The target is a putative pre-16S rRNA nuclease from the Terrabacteria group.

Target sequence: MRILGIDYGNKRVGIAVSDALGWTAQPLTTLKQQGHQKLLAEIKEYIEKYQVEKIVVGMPYSMDGSRGKRAEITQAFINFLENNLAIPVEIQDERLTTSQAENILLEADLSRKDRKDVIDKVAAALILQSYLDLNN

Starting antibody Fv, with heavy and light chains each numbered sequentially: VH: QVQLKESGPGLVQPSQTLSLTCTVSGFWNVFTIINWVRQATGRGLEWMGGVQYSGRTAYNSALKSRLTITRDTSKSQVFLKMHSLQSEDTATYYCARNNWLYMDLYGTFDAWGQGTTVTVSS VL: DIQMTQSPASLSASLGETVTIECRASEDIDNYLAWYQQKPGKSPQLLIYNAAKLFTGVPSRFSGSGSGTQYSLKINSLQSEDVASYFCQHAPVNSTTFGGGTKLELK

Here is the predicted structure of the unmutated complex.
């Protein structure tokens, strides 16, 4: 069973995919944010290609656990996916992944020079990896 | 930049439990598995098992019944315990890192410790 | 489990020769294959990953090739520092298998 991880941003959307056994979350791609309909079409292509059976979307709670404007925007995207896809869409709290993302970006800078091109898909991989680690 | 170092006893007796520690210096994150690989003198490499940063483990089926791998991320350490040692367990023991964040290196061991030699003798 | 068969088990060659080491998988491994060098008394070092990609710092006289079930490591213009054992690896994330190794010596 493969799971797709999504980091839903204002300008860019990070995509990650799990291996078939649910061990590893791998960065896949970064998509431009061009509205829900275009993003849905692109997501459907990845669902078919990898035979994805579940989607996990990062929820950007405030550190106190409350929902701000980013969280409400993300919830609207989740509702849109639920209304247009037949597979489950689940939420992953992303509050605890921020320091891990920063450490990973530092490691990427040491081995790769193009941090901007990897940042969003790495964030998606962190969201999905956290889900896998909590639900294995 | 990442460095791994094995430590533990060099000589143990048959039937005893082997305890080894791998100390990880440098980057260790949620996309990392630390593996144990052993090599008897003049022999090939045998993967024993590994542990993810999360604590999830995988083992070589031939060794699983007597092998336990654990980790402590706060100390940057991975531990190997293997029960019921026999003379055939005499080998050099390595820890090695897999990091799947970089898709091209997926499943490979891009960093190895120097190894620690364990002799099982009566 | 996937079995990795490596040949030859040992090999003698002269300086400047080109040598090839073969690795056969029991089933299609989709280029999830790595090659390692282990010099006498040292730990293994990654040479080639993803069947054909050269790891950082590895001399360009090393190259990997193959697909499916059949893979090769080639060493062009053999140097004295290439005296080592070489291992192929099927490198999936949650289980791994090494080939039996090839011991390379100078004539």
């Amino acid at each position: 069973m493969r799971i797709l991880g999504i980091d839903y941003g204002n300008k860019r959307v990070g995509i990650a995919v799990s291996d078939a056994l649910g061990w590893t979350a791998q960065p896949l791609t970064t998509l431009k944010q061009q509205g829900h309909q275009k993003l849905l079409a692109e997501i459907k292509e990845y669902i078919e290609k990898y035979q994805v059976e579940k989607i996990v979307v990062g929820m950007p709670y405030s550190m106190d656990g409350s929902r701000g404007k980013r969280a409400e925007i993300t919830q609207a995207f989740i509702n849109f996916l639920e209304n247009n896809l037949a597979i489950p869409v689940e939420i992953q709290d992303e509050r605890l992944t921020t320091s891990q993302a920063e450490n990973i970006l530092l490691e990427a800078d040491l081995s790769r020079k193009d941090r901007k091109d990897v940042i969003d898909k790495v964030a998606a991989a962190l969201i999905l990896q956290s889900y896998l680690d909590l639900n294995n | 930049q990442v460095q791994l170092k094995e430590s533990g006893p060099g000589l143990v007796q048959p039937s005893q439990t082997l305890s080894l520690t791998c100390t990880v210096s440098g980057f260790w994150n949620v996309f990392t598995i630390i593996n144990w690989v052993r090599q008897a003198t003049g022999r090939g490499l045998e993967w024993m098992g590994g542990v993810q940063y999360s604590g999830r483990t995988a083992y070589n089926s031939a060794l699983k019944s007597r092998l336990t791998i654990t980790r402590d991320t706060s100390k940057s350490q991975v531990f190997l315990k293997m029960h019921s040692l026999q003379s055939e367990d005499t080998a050099t023991y390595y820890c090695a890192r897999n990091n799947w964040l970089y898709m091209d290196l997926y499943g490979t061991f891009d960093a190895w410790g120097q190894g620690t030699t364990v002799t099982v003798s009566s | 489990d996937i079995q990795m068969t490596q040949s030859p088990a040992s090999l003698s060659a002269s300086l400047g020769e080109t040598v090839t080491i073969e690795c056969r998988a029991s089933e299609d491994i989709d280029n999830y294959l790595a090659w390692y060098q282990q010099k006498p008394g040292k730990s293994p070092q990654l040479l080639i990953y993803n069947a054909a990609k050269l790891f950082t710092g590895v001399p360009s006289r090393f190259s990997g090739s193959g697909s499916g079930t059949q893979y090769s490591l080639k060493i062009n213009s053999l140097q004295s520092e290439d005296v080592a054992s070489y291992f192929c690896q099927h490198a999936p994330v949650n289980s791994t298998t090494f080939g039996g190794g090839t011991k390379l010596e100078l004539k």

All structures and binding outcomes here are computed, and none rests on a measurement.

## Variant 1: heavy 31 and 56

Changing heavy phenylalanine 31 to asparagine and heavy arginine 56 to asparagine is expected to hurt badly. In the template, the starting design, Phe31 in CDR-H1 rests on the target's helical Ile104, Ala125 and Leu126. Arg56 in CDR-H2 hydrogen-bonds to the backbone of target Gly22 and lies against Trp23 and Asn136. The variant has no reliable pose, but asparagine plausibly lacks both the ring's hydrophobic surface and arginine's reach.

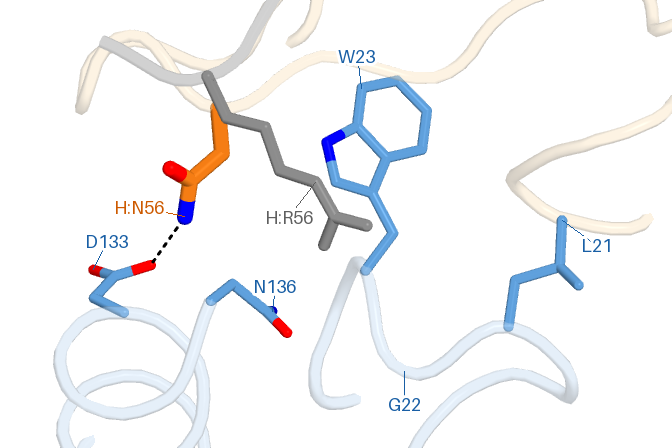
Heavy arginine 56 (gray) to asparagine (orange), with target Gly22, Trp23 and Asn136 in blue. In every panel, a dashed line is a polar contact in that particular model; the discussion ignores those that don't recur across predictions.

## Variant 2: heavy 56 and light 93

With heavy arginine 56 to tryptophan and light valine 93 to methionine, computed binding drops sharply. Val93 in CDR-L3 sits against target Thr24 in the template. Both replacements are bulky and may crowd that target loop, although the modelled complex is too uncertain to show it.

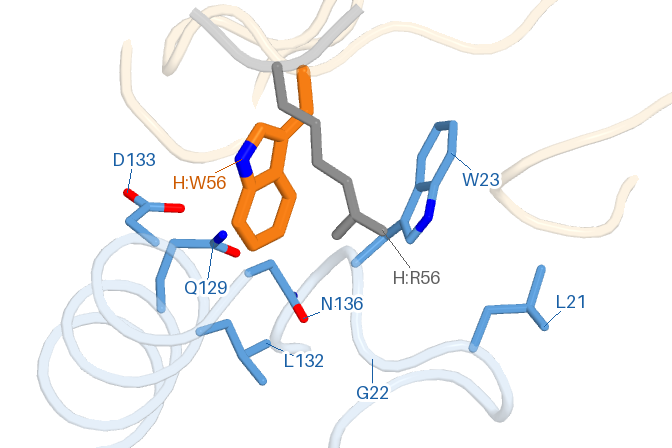
Heavy arginine 56 to tryptophan, with target Gly22, Trp23 and Asn136.

## Variant 3: heavy 56 and 101

Heavy arginine 56 to lysine, paired with heavy leucine 101 to tyrosine, underperforms severely in silico. Leu101 in CDR-H3 normally meets target Ile104 and Val122, a nonpolar site that may suit a large, hydroxyl-bearing ring poorly. Lysine keeps the charge at 56 but loses the flat guanidinium group. No dependable pose emerges.

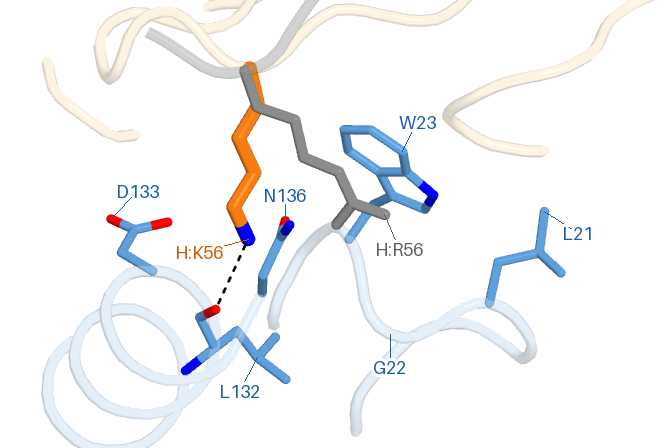
Heavy arginine 56 to lysine, with target Gly22, Trp23 and Leu132.

## Variant 4: heavy 56 and 103

Computed binding falls steeply with heavy arginine 56 to threonine and heavy methionine 103 to proline. The template's Met103, in CDR-H3, leans on Gln26 in a target strand. Threonine is probably too short to reach the target's Gly22 backbone, but the new contacts are unresolved and neither substitution can be judged alone.

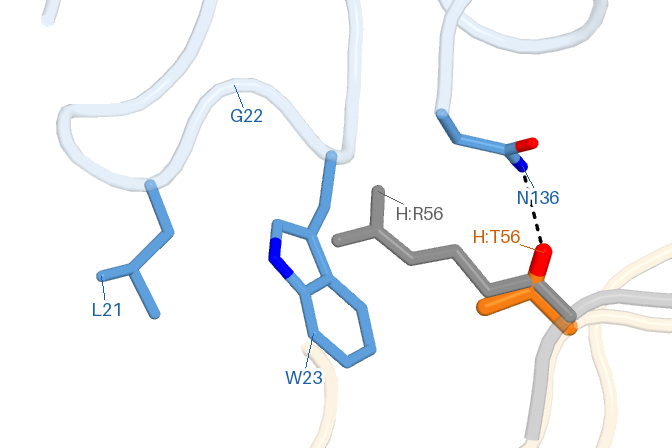
Heavy arginine 56 to threonine, with target Gly22, Trp23 and Asn136.

## Variant 5: heavy 52 and 101

Heavy glutamine 52 to glutamate and heavy leucine 101 to isoleucine together underperform by a wide margin in silico. Gln52 in CDR-H2 hydrogen-bonds to the backbone of target Trp23. Glutamate adds a charge that may be costly to bury there, while isoleucine shifts the branch point facing target Ile104 and Val122. Without a trustworthy pose, both explanations are tentative.

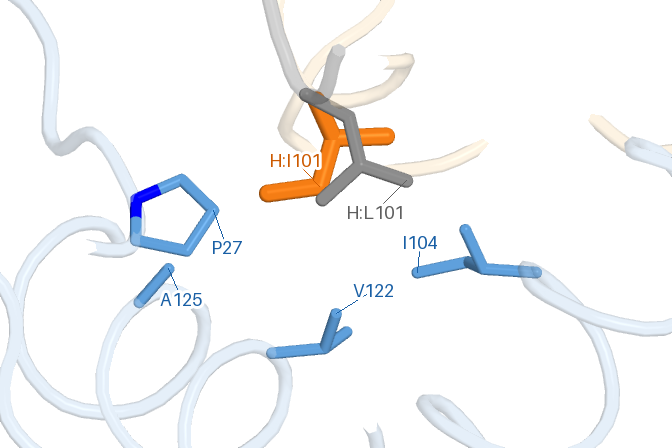
Heavy leucine 101 to isoleucine, with target Pro27, Ile104 and Val122.

## Variant 6: heavy 30 and light 94

A large loss of computed binding follows heavy valine 30 to tryptophan with light asparagine 94 to leucine. In the template, heavy Val30 touches the target's helical Gln129, and light Asn94 touches Trp23. An indole may not fit where valine does, though the variant's placement is too doubtful to confirm a clash.

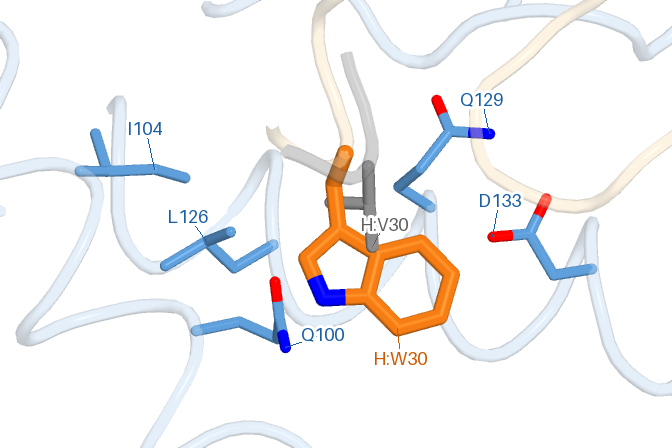
Heavy valine 30 to tryptophan, with target Leu126, Gln129 and Asp133.

## Variant 7: heavy 56 and 103

Combining heavy arginine 56 to lysine with heavy methionine 103 to alanine is expected to hurt. Lys56 still lies against target Trp23 and Asn136, but its backbone partner becomes Leu132 instead of Gly22. Ala103 only grazes target Gln26 and Pro27, and heavy Tyr106 loses its hydrogen bond to Gln26. Heavy Trp100 gains packing against target Gln129, apparently too little to compensate.

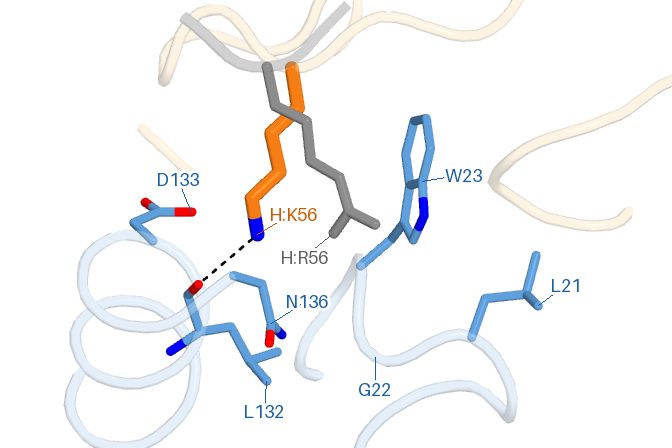
Heavy arginine 56 to lysine, with target Gly22, Trp23, Leu132 and Asn136.

## Variant 8: heavy 54 and light 93

Computed binding goes down with heavy serine 54 to alanine and light valine 93 to glutamate. Ala54 keeps serine's contact with target Asp133, though it has no hydroxyl to offer. Glu93 gives up valine's packing on target Thr24 and brings a negative charge close to Asp19, so repulsion is a likely contributor.

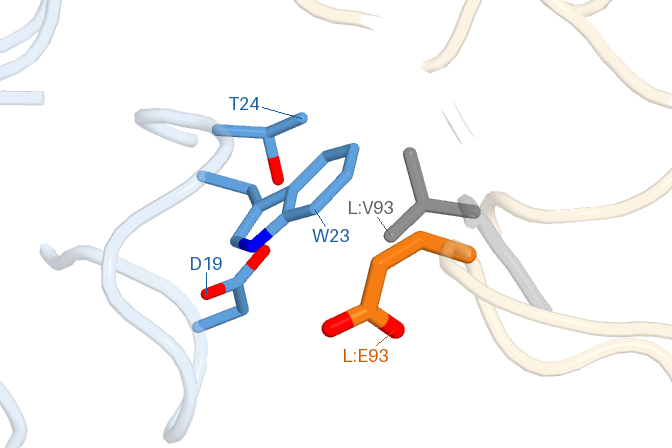
Light valine 93 to glutamate, with target Asp19, Trp23 and Thr24.

## Variant 9: heavy 30 and 54

Heavy valine 30 to threonine plus heavy serine 54 to histidine is expected to hurt substantially. The original residues face target Gln129 and Asp133, respectively. Threonine adds polarity and histidine adds bulk along this helix, but no credible pose is available to explain the loss.

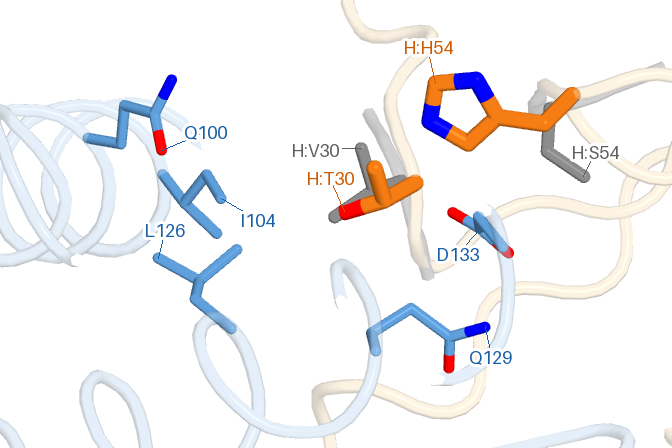
Heavy valine 30 to threonine and serine 54 to histidine, with target Leu126, Gln129 and Asp133.

## Variant 10: heavy 106 and light 94

The variant with heavy tyrosine 106 to valine and light asparagine 94 to methionine outperforms the template in silico. Val106 in CDR-H3 still touches target Gln26 but lacks tyrosine's hydrogen bond to it. Met94 stays against target Trp23, where its flexible, nonpolar side chain may cover the indole better than asparagine does. Both substitutions enter the template.

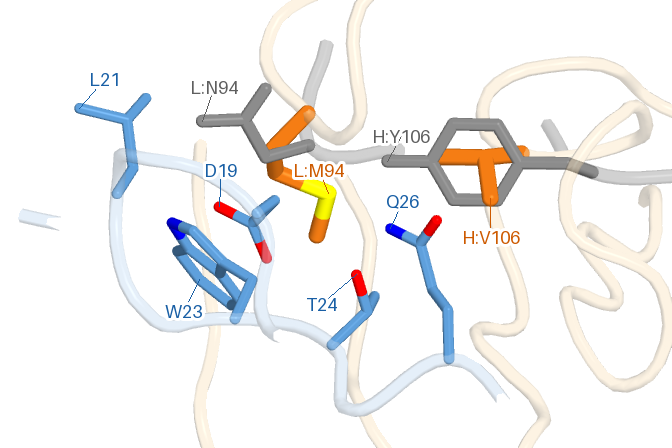
Heavy tyrosine 106 to valine and light asparagine 94 to methionine, with target Trp23, Thr24 and Gln26.

## Variant 11: heavy 101 and 106

With heavy leucine 101 to phenylalanine and heavy valine 106 to serine, computed binding goes far down. Phe101 keeps leucine's contact with target Val122 and also reaches Pro27 and Ile104. However, Ser106 has no lasting contact in place of valine's with target Gln26, and heavy Phe27 leaves target Ala108. The larger ring may gain its contacts at the expense of the surrounding fit.

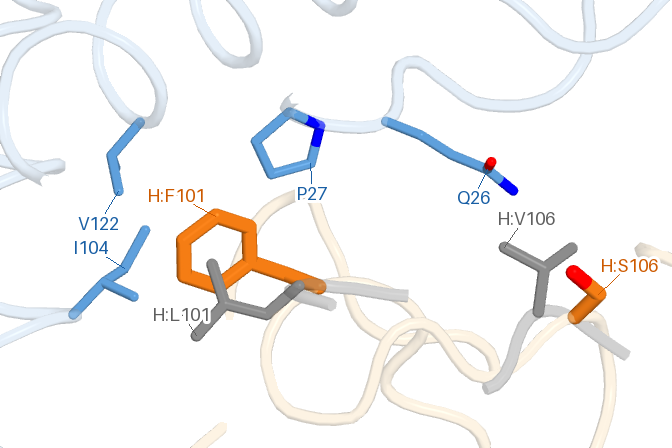
Heavy leucine 101 to phenylalanine and valine 106 to serine, with target Gln26, Pro27, Ile104 and Val122.

## Variant 12: heavy 56 and 101

Heavy arginine 56 to lysine alongside heavy leucine 101 to glycine underperforms heavily in silico. Glycine removes the side chain that meets target Val122, and lysine may again fail to reproduce arginine's bond to target Gly22. The complex cannot be modelled with confidence.

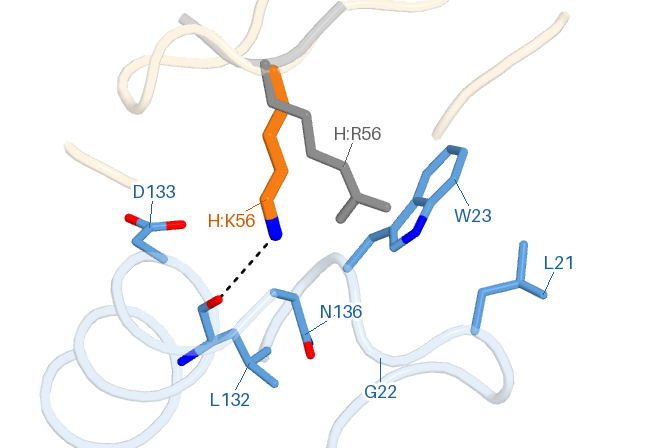
Heavy arginine 56 to lysine, with target Gly22, Trp23 and Asn136.

## Variant 13: heavy 52 and 58

Changing heavy glutamine 52 to leucine and heavy alanine 58 to glycine is expected to help. Leu52 trades the hydrogen bond to the target's Trp23 backbone for packing against that residue, while Gly58 keeps only a trace of alanine's contact with it. Hydrophobic cover for the tryptophan may be worth more than the lost bond, and glycine may make room for it. The template takes on both substitutions.

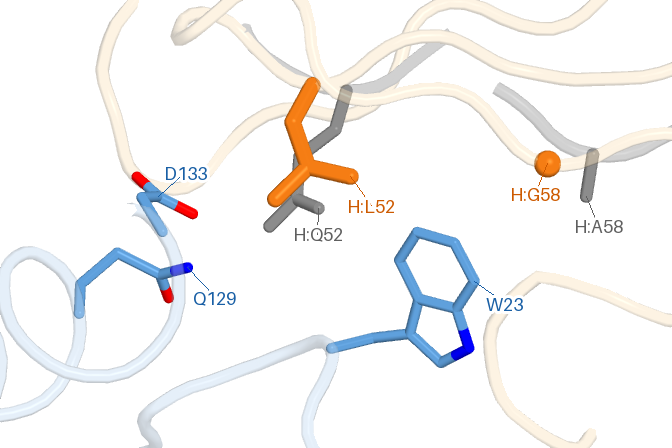
Heavy glutamine 52 to leucine and alanine 58 to glycine, with target Trp23, Gln129 and Asp133.

## Variant 14: heavy 52 and 101

Heavy leucine 52 to phenylalanine with heavy leucine 101 to glycine sends computed binding sharply down. Phe52 retains target Trp23 and adds Thr24, but Gly101 abandons target Ile104 and Val122 and merely brushes Pro27. Nearby, heavy Tyr102 picks up target Leu105 and Ala108, while heavy Met103 loses Leu28. Emptying the hydrophobic site and rearranging CDR-H3 is a plausible cause, though Phe52 may share it.

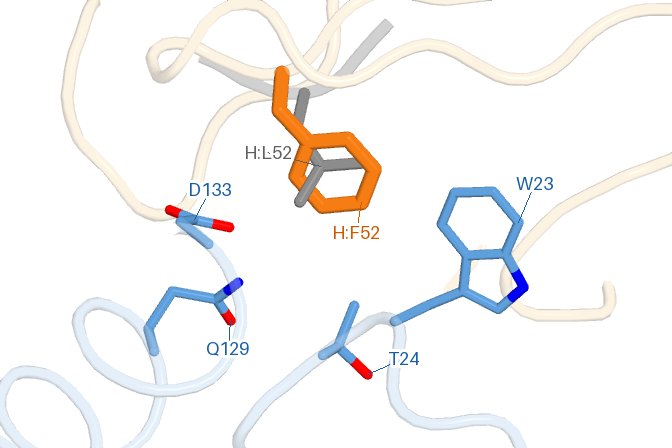
Heavy leucine 52 to phenylalanine, with target Trp23 and Thr24.

## Variant 15: heavy 31 and 56

Together, heavy phenylalanine 31 to tyrosine and heavy arginine 56 to serine are expected to hurt greatly. Phe31 now nestles among target Ile104, Val122, Ala125 and Leu126, where a hydroxyl would probably lack a partner. Serine is unlikely to span arginine's contacts with target Gly22, Trp23 and Asn136. The predicted pose is unreliable.

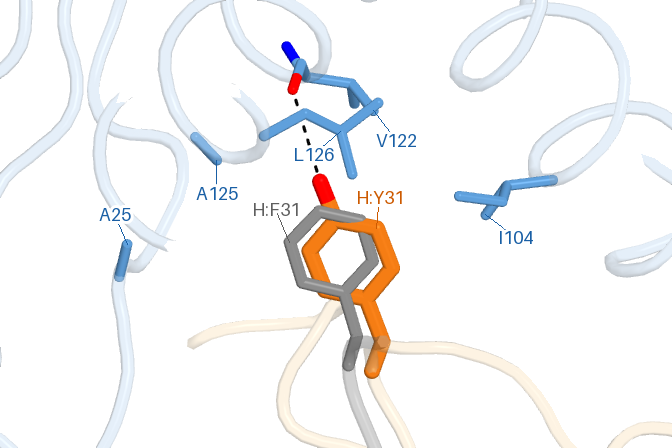
Heavy phenylalanine 31 to tyrosine, with target Ile104, Val122, Ala125 and Leu126.

## Variant 16: heavy 103 and light 93

Computed binding goes up with heavy methionine 103 to proline and light valine 93 to proline. Pro103 lies on target Gln26 and Pro27, where methionine meets Gln26, Leu28 and Tyr50. Pro93 keeps valine's contacts with target Asp19 and Thr24 but not Trp23, and heavy Val106 leaves Gln26. The contacts do not explain the gain, which may come from stiffer loops. Pro103 also appears in variant 4, suggesting that the loss there owes more to Thr56 or to the different template. Both prolines are kept.

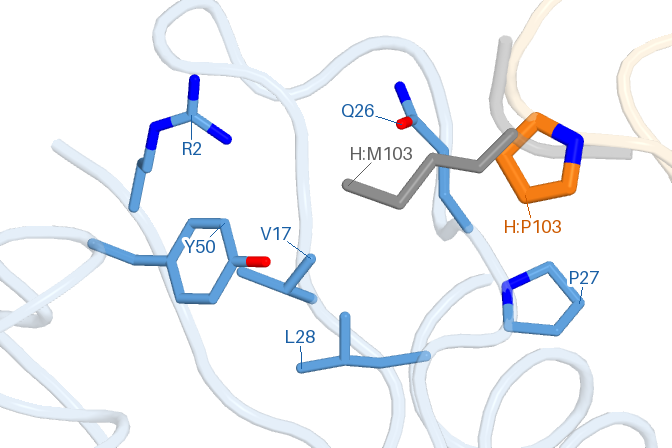
Heavy methionine 103 to proline, with target Gln26, Pro27, Leu28 and Tyr50.

## Final design and target preferences

Variant 16 is the best overall and far outperforms the starting design in silico, with a confidently modelled interface. It carries heavy Leu52, Gly58, Pro103 and Val106, and light Pro93 and Met94.

Final sequence: VH: QVQLKESGPGLVQPSQTLSLTCTVSGFWNVFTIINWVRQATGRGLEWMGGVLYSGRTGYNSALKSRLTITRDTSKSQVFLKMHSLQSEDTATYYCARNNWLYPDLVGTFDAWGQGTTVTVSS VL: DIQMTQSPASLSASLGETVTIECRASEDIDNYLAWYQQKPGKSPQLLIYNAAKLFTGVPSRFSGSGSGTQYSLKINSLQSEDVASYFCQHAPPMSTTFGGGTKLELK

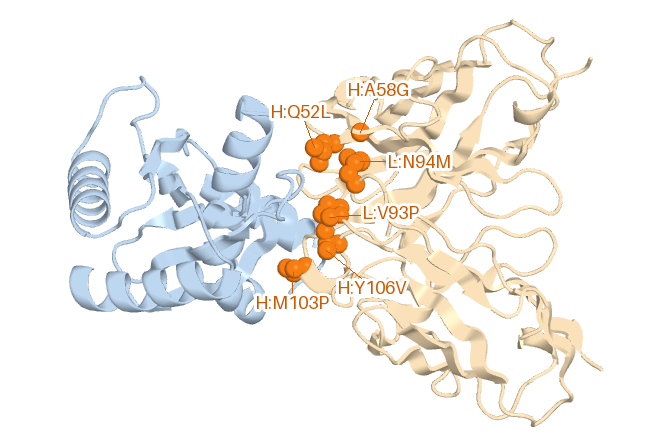
The final complex, with the target in pale blue, the binder in pale orange and the changed side chains as orange spheres.

On the target's helical patch of Ile104, Leu105, Val122, Ala125 and Leu126, the predictions favor well-fitted hydrophobic side chains: phenylalanine at heavy 31, leucine at heavy 101 and valine at heavy 30. Heavy Phe27 extends this cover to target Glu107 and Ala108.

Around target Trp23, they favor nonpolar packing from heavy Leu52 and light Met94, with glycine at heavy 58. The polar anchors are heavy Arg56 to the target's Gly22 backbone, heavy Ser54 to Asp133, and the unvaried heavy Trp100 to the Ala25 backbone. Along target Thr24 to Pro27, compact residues fare best: proline at heavy 103 and light 93, and valine at heavy 106.

The predictions argue against replacing heavy Arg56, even with lysine, and against enlarging, reshaping or removing heavy Leu101. They also disfavor polar groups at heavy 31 and acidic residues at heavy 52 or at light 93, near target Asp19. Because every variant changes a pair of positions, each single-residue preference remains an inference.